# Varying a minibinder against a nucleoside/nucleotide kinase family protein

The target is a nucleoside/nucleotide kinase family protein from Actinomycetota.

Target sequence: MSSTVGLADLVARAHDLLRQAERTGERAVIGVVGAPGAGKSTLVDALLAALAAAPPEGATADWVAHLPMDGFHLADAQLDRLGRRDRKGAPDTFDARGYAASLRRARTEREHTVFVPGFERELEQPIASALAVRPEARLVLTEGNYLLLGADGDADHLAQGWGEVRALLDATWYVAVPDAVRRERLVARHVRFGKTPAAAAAWVDEVDEPNARLVGAGRDRADLVIDPDRVG

Starting binder sequence: MVDLASMSKEELYELAYEKMREALAREAGLTEEEFDRVVAALPPDQAALLERMRTNFSSDLYTKVLPAIRAEAERQRRR

The two are predicted to dock like this:
Amino acid sequence: MSSTVGLADLVARAHDLLRQAERTGERAVIGVVGAPGAGKSTLVDALLAALAAAPPEGATADWVAHLPMDGFHLADAQLDRLGRRDRKGAPDTFDARGYAASLRRARTEREHTVFVPGFERELEQPIASALAVRPEARLVLTEGNYLLLGADGDADHLAQGWGEVRALLDATWYVAVPDAVRRERLVARHVRFGKTPAAAAAWVDEVDEPNARLVGAGRDRADLVIDPDRVG
Amino acid sequence: MVDLASMSKEELYELAYEKMREALAREAGLTEEEFDRVVAALPPDQAALLERMRTNFSSDLYTKVLPAIRAEAERQRRR
Repeated sequence: MSSTVGLADLVARAHDLLRQAERTGERAVIGVVGAPGAGKSTLVDALLAALAAAPPEGATADWVAHLPMDGFHLADAQLDRLGRRDRKGAPDTFDARGYAASLRRARTEREHTVFVPGFERELEQPIASALAVRPEARLVLTEGNYLLLGADGDADHLAQGWGEVRALLDATWYVAVPDAVRRERLVARHVRFGKTPAAAAAWVDEVDEPNARLVGAGRDRADLVIDPDRVG
Repeated sequence: MVDLASMSKEELYELAYEKMREALAREAGLTEEEFDRVVAALPPDQAALLERMRTNFSSDLYTKVLPAIRAEAERQRRR
């Protein structure tokens, strides 16, 4: 039973994955997984800093590329066409197959820049080619809610493409915090990005929490469970 | 190898920041002295992006900060 994992241990694990991937000429892909509001961004920021401080021999500090799941949101226009706008953030409101395609390219295409979408939070829209996996990158760090869905055996999740996404991850690190903390952070985030407090609370209860339960069901399938508030 | 286990978060972020500045200078083709002069002359909004790297490591480095550094380096060389 290991309930606490330090940042130094995570960096050592990343270097192990790098060495494994170098044997085949690919980049390793680490997936940071967690429910909405769990603190994935906080962990990812700390990991990127720690990895930048400890590059492998011959690499510069920018040796890790960041490729978030959020860039693969379907645009609002597509969600409206599909009748899914009221569930934005659910598994079927993402282009999971596009995400898998980008991860596959990020793993194998080292001779040129691989452009990938990012997510503009003030617009709440994906932006094509907003991020890049540059040739200098030796490792890919991705994060998102649904990275473990493809292992749950659900036919809809597989048909959506989450099995392909799961298959492209060399490690899955699950971020866990108490539900009350997570929910409070999430309401505050929605208010910061434009919802009234009442609308934010309703959205969290009606949309984010069903998604959080779906994500939480996959916790035991992760390689590690991490408390982002106790990392380092 | 750096002993990450003995570092505070502030020390870690400062070390990461120093290494990222080195990477930016190399990518822009600048000596450390040239880089320091360029950074000192950046417009405030661009200087703020570089400083945010002390606490938030994101992909903005090569899409926002590097172009600003290159533009100022070009301006300084034309003097």

All structures and outcomes here are computed from models of the binding interface, and none is measured in the lab.

## The binder's first helix and the loop before it

The first trial is L12I, in the binder's first helix, where leucine rests against the target's A50. The variant is predicted to bind far more tightly than the starting design. Isoleucine keeps the same partner, and the gains appear elsewhere: binder L4 now reaches target A50 and A54, and binder Y13 forms a hydrogen bond to target D45. Isoleucine branches closer to the backbone than leucine, which may seat the helix a little differently. L12I is carried forward.

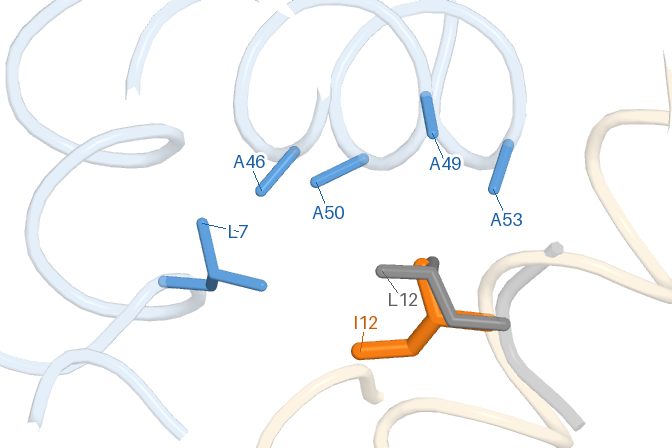
L12I, with the old side chain in gray, the new one in orange, and target residues L7, A46, A49, A50 and A53 in blue. Each close-up shows one of several predicted models, with close polar atoms joined by dashes; some don't hold up in repeat predictions, and the text doesn't count them.

Further along the helix, K19R replaces a lysine lying against target A53 and P55. It ranks worse than the best design so far. Arginine keeps those contacts and adds a hydrogen bond to the backbone of A53, but binder Y13 and F57 lose their hydrogen bonds to target D45, and binder M20 leaves target A52. The local gain seems not to cover these losses, and lysine stays.

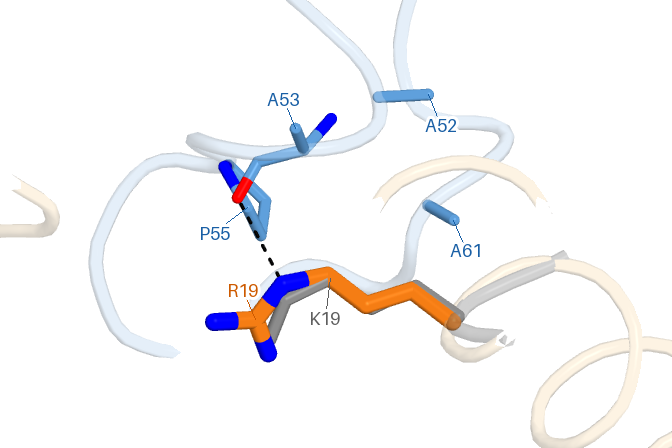
K19R beside target A52, A53, P55 and A61.

L4E changes the loop ahead of the helix, where leucine nestles among target A8, V11, A50 and A54. Predicted binding is far weaker, and the binder can no longer be placed reliably on the target. Those target side chains are all nonpolar, so a likely cause is that glutamate would have to shed water with nothing to balance its charge.

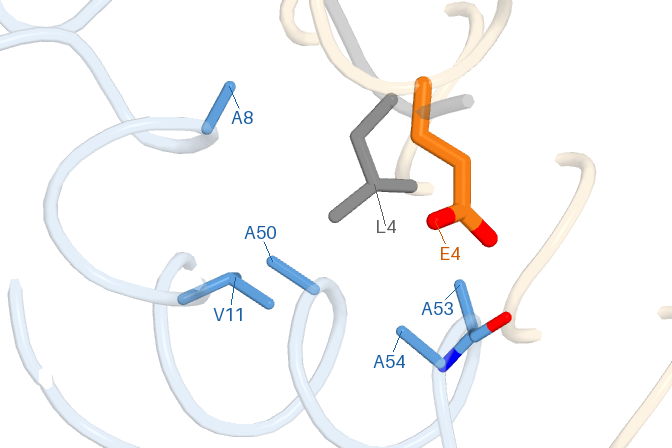
L4E with target A8, V11, A50, A53 and A54.

L4Y swaps the same leucine, on the same nonpolar patch, for tyrosine. This change is predicted to be strongly deleterious, and it yields no trustworthy binding arrangement. Tyrosine is uncharged, so charge alone cannot account for both results. The patch probably suits a compact aliphatic side chain better than either an acid or a large ring with a polar tip. L4 is retained.

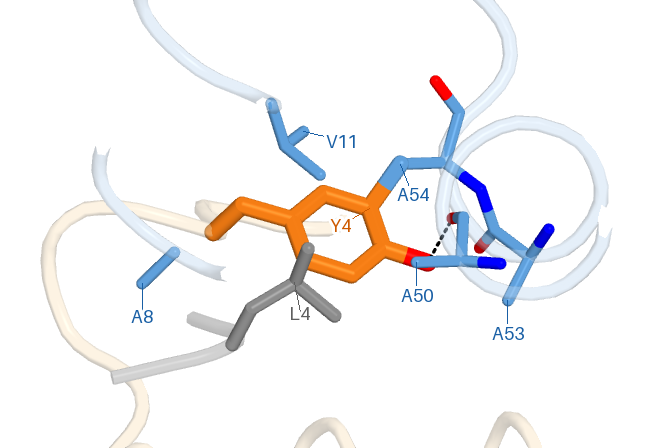
L4Y with target A8, V11, A50, A53 and A54.

Back in the first helix, Y13H replaces a tyrosine that lies over target A46 and A49 and forms hydrogen bonds to D45 and the backbone of A46. The variant ranks far worse. Histidine holds on to A49 but loses the rest, and binder M20 slips off target A52. The smaller ring presumably cannot span the distance that tyrosine covers.

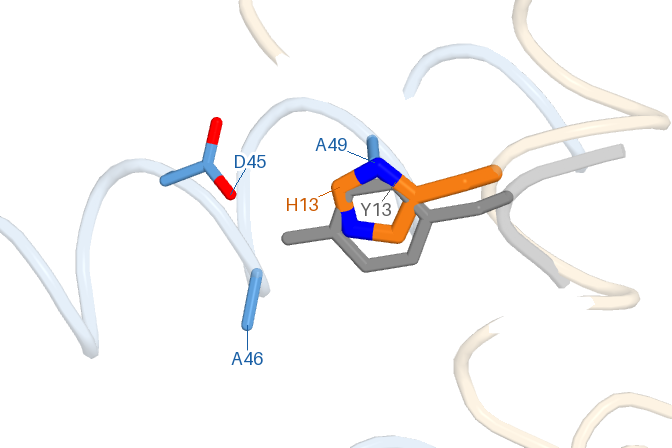
Y13H near target D45, A46 and A49.

## Around the target's alanine-rich helix and its neighbors

M20Y puts an aromatic ring in place of a first-helix methionine that touches target A52, A61 and D62. It is predicted to bind more weakly than the best design so far, which still carries only L12I. Tyrosine meets the alanines but not D62. Binder Y13 and F57 also lose their hydrogen bonds to target D45, and F57 parts from target L48. A rigid ring may fit this space less easily than a flexible chain.

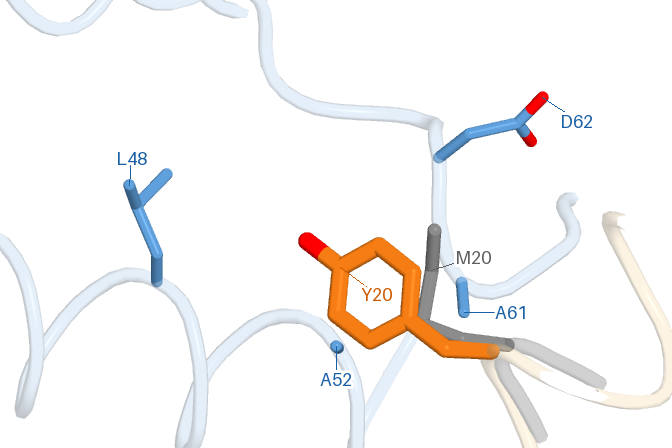
M20Y among target L48, A52, A61 and D62.

N56F alters a binder loop residue that only grazes target D45. The change is predicted to be harmful. Phenylalanine does make fuller contact with D45, but more contact is not always better. A nonpolar ring pressed against a carboxylate may displace water without replacing its hydrogen bonds.

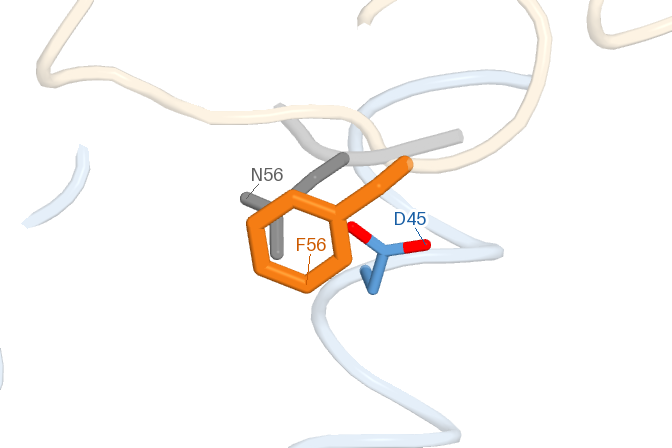
N56F next to target D45.

A23Y enlarges a first-helix alanine that sits just within reach of target T60 and D62. The result ranks far worse. Tyrosine settles against both residues, while binder Y13 loses its hydrogen bonds and binder M20 loses target A52. This pattern suggests that the added bulk levers the helix away from its earlier position.

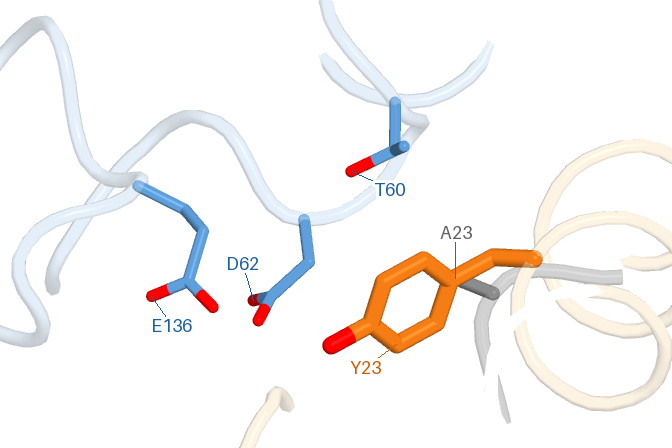
A23Y with target T60, D62 and E136.

L15V shortens a leucine in the same helix that leans on target A53. The predicted effect is neutral. Valine still reaches A53, although binder L4 loses target A50 and binder M20 loses target A52. A smaller hydrophobic side chain appears to be enough here, but with no advantage to it, leucine stays.

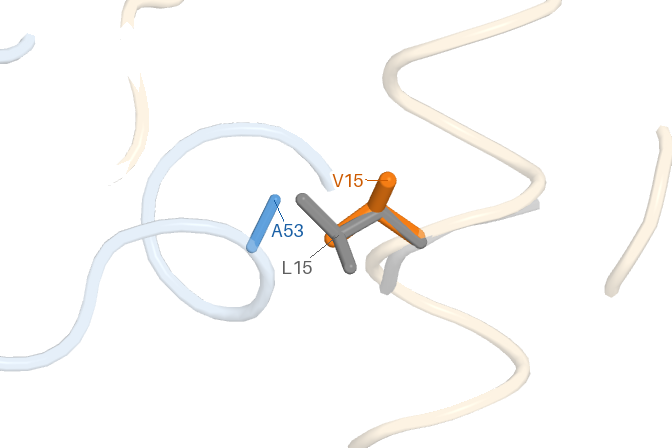
L15V beside target A53.

In the binder's opening loop, A5I replaces an alanine that brushes target A8. The variant is expected to bind more weakly. Isoleucine sits more fully against A8, and no other contact is lost, so the contacts do not explain this result.

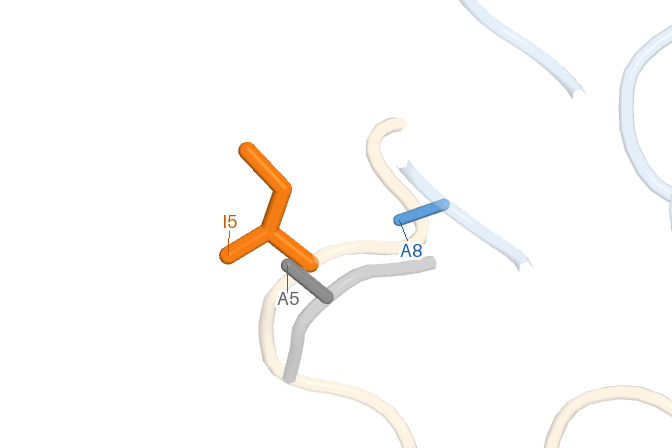
A5I beside target A8.

Y13W tries a larger ring in place of the tyrosine that links to target D45, A46 and A49. It is predicted to be very harmful. Tryptophan touches only A49, binder M20 loses target A52, and the backbone of binder F57 lets go of D45. Binder E27 is no longer near the like-charged target E136, but any relief is evidently too small. With smaller and larger rings both faring badly, tyrosine's particular shape and hydroxyl placement seem to matter.

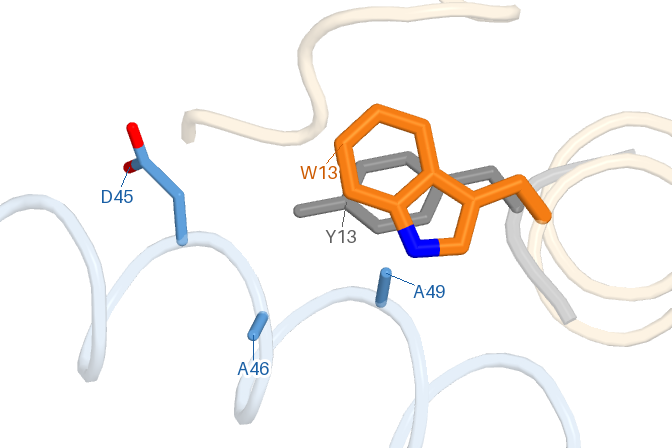
Y13W near target D45, A46 and A49.

F57D changes a binder loop phenylalanine whose ring covers target L48, A49 and A52 and whose backbone forms a hydrogen bond to D45. Modelled binding becomes far weaker. Aspartate finds no lasting contact with the target, and binder Y13 loses its bond to D45. The likely costs are the loss of hydrophobic packing and the arrival of a negative charge near an acidic target residue.

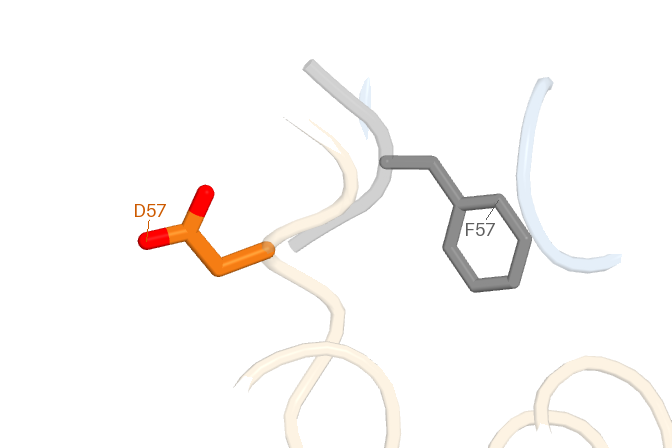
F57D, with the previous binder superimposed on the new pose.

A16Q lengthens a first-helix alanine that faces target A49. It ranks far worse, and the prediction settles on no dependable position for the binder. Facing alanines let two helices approach very closely, so there is probably no room for glutamine or for the water its amide prefers.

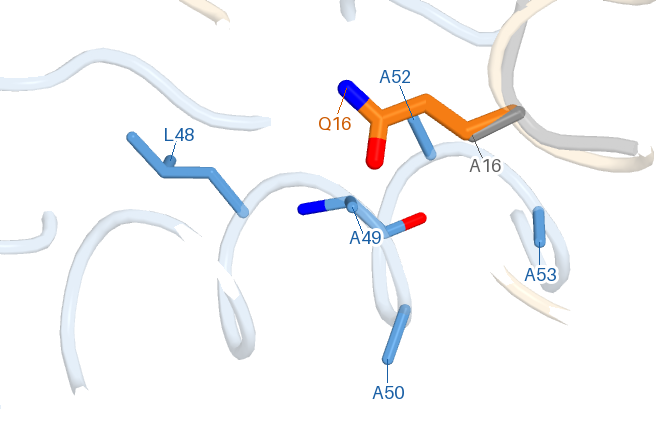
A16Q overlaid on the earlier design's pose, with target L48, A49, A50, A52 and A53.

Y13K offers a positive charge where tyrosine bonds to target D45 and lies across A46 and A49. The change is predicted to be strongly deleterious. No salt bridge to D45 appears, and lysine only skims A49. Binder M20 loses target A52, and binder F57 loses its backbone bond to D45. Like histidine and tryptophan, lysine fails to cover A46, which again points to the fit of tyrosine as a whole.

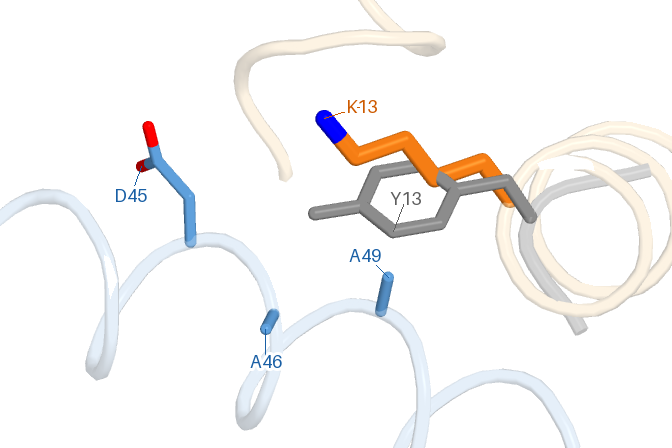
Y13K near target D45, A46 and A49.

F57M puts a flexible nonpolar chain in place of the ring on target L48, A49 and A52. The variant ranks worse, though by less than F57D. Methionine preserves the backbone bond to target D45 and the contacts with L48 and A49, but misses A52. Binder E27 also moves away from target E136, without rescuing the design. Hydrophobic character appears to do part of the job at this position, with the broad ring supplying the rest.

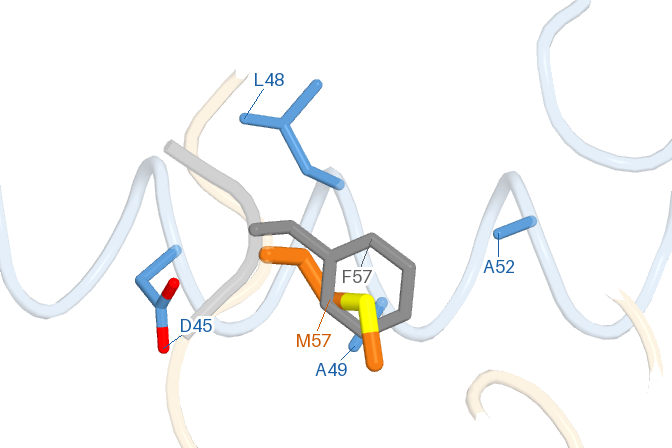
F57M with target D45, L48, A49 and A52.

## Toward the target's loops at P55, D62 and R134

The best design so far still differs from the start only by L12I. M20R now replaces the methionine that touches target A52, A61 and D62. This variant is predicted to bind more tightly. Arginine keeps the alanine contacts and forms a salt bridge with D62. Elsewhere, binder A16 gains target A52, binder S59 forms a hydrogen bond to target D62, and binder D60 meets target L131.

Unlike tyrosine, arginine can mimic methionine's flexible stem while bringing a complementary charge, which may explain the gain. Binder L4 loses target A54 and binder Y13 loses its hydrogen bonds, so those bonds are apparently not indispensable. M20R is carried forward.

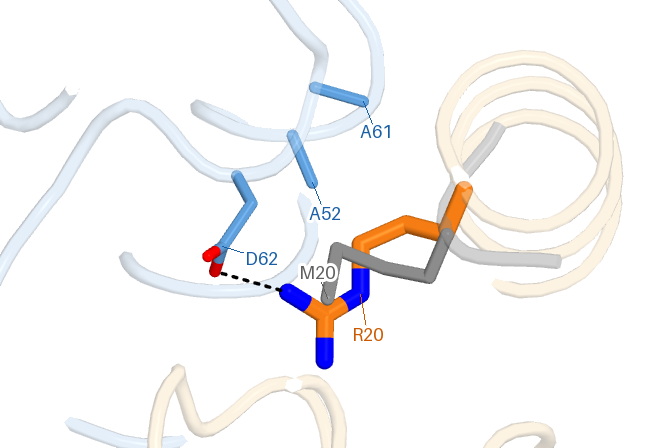
M20R among target A52, A61 and D62.

In the binder's fourth helix, T63Q replaces a threonine resting on target R134. The change is predicted to be beneficial. Glutamine stays against R134 and adds a hydrogen bond to the backbone of target A132, probably because its longer side chain reaches a group that threonine cannot. Binder L4 regains target A54, and binder Y13 gains contact with target A46. T63Q is kept.

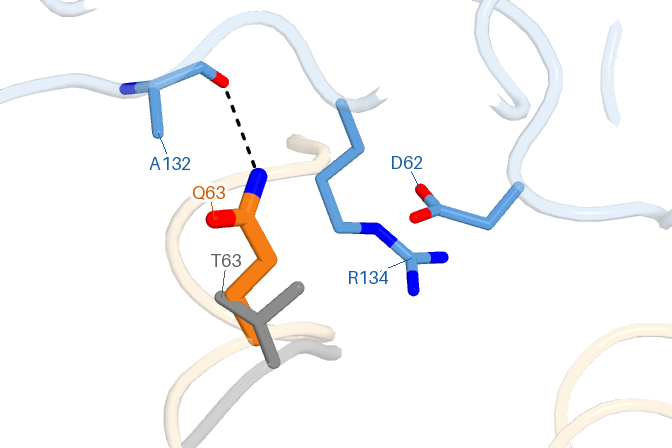
T63Q with target D62, A132 and R134.

K19R is tried again, now on top of L12I+M20R+T63Q, where the lysine still lies against target A53 and P55. It ranks about the same as the best design so far. Arginine again bonds to the backbone of A53, while binder L4 loses target A50. The bonds to target D45 that this change disrupted earlier are already absent, which may be why it now looks harmless. The extra hydrogen bond brings no net gain in either setting, and lysine stays.

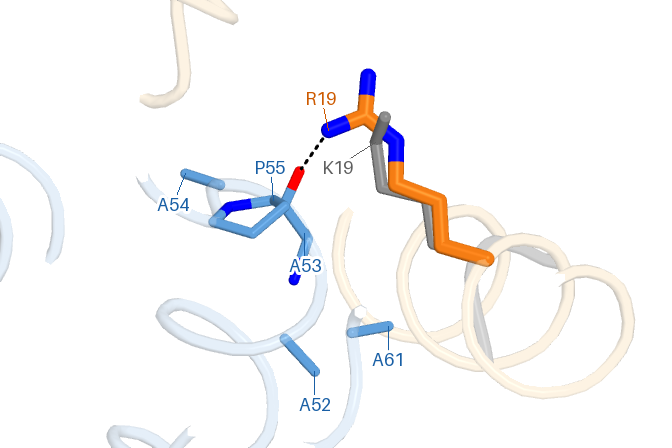
K19R beside target A52, A53, A54, P55 and A61.

## What this target wants from a binder

The best design overall is L12I+M20R+T63Q. It ranks far better than the start, and its interface is predicted with confidence.

Final binder sequence: MVDLASMSKEEIYELAYEKRREALAREAGLTEEEFDRVVAALPPDQAALLERMRTNFSSDLYQKVLPAIRAEAERQRRR

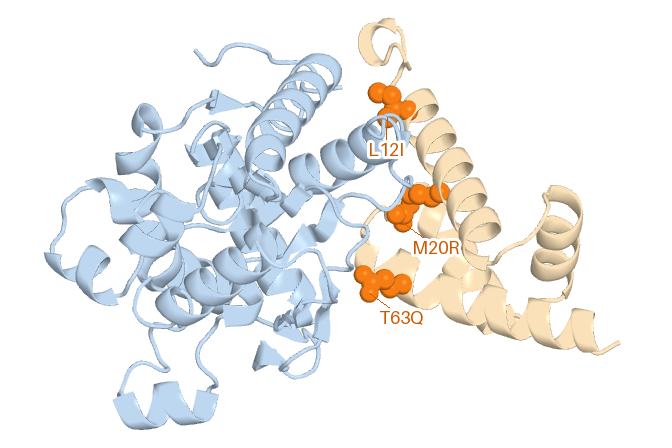
The whole final complex, with the target in pale blue, the binder in pale orange, and the side chains that differ from the start as orange spheres.

The predictions favor a close, mostly nonpolar fit along the target's helix from A46 to A53. On the binder, that means isoleucine at 12 against target A50, tyrosine at 13 over A46 and A49, a small alanine at 16, and phenylalanine at 57 on L48 and A49. Binder L4 extends this surface to target A8 and V11. Binder position 15 accepts leucine or valine, and arginine at 19 offers nothing over lysine.

Beside this core, the predictions favor long, flexible polar side chains with a partner in reach. Binder R20 pairs with target D62, and binder Q63 bonds to the backbone of target A132. The model also shows binder E27 in a salt bridge with target R134, binder S59 and Y62 at target D62, and binder D60 on target L131, though no trial varies these positions.

The predictions disfavor acids at binder positions 4 and 57, extra bulk at 5, 16 and 23, aromatic rings at 4, 20 and 56, and every replacement tried for Y13. Several of these changes add contact locally and still rank worse, so each side chain is best judged by its effect on the whole interface.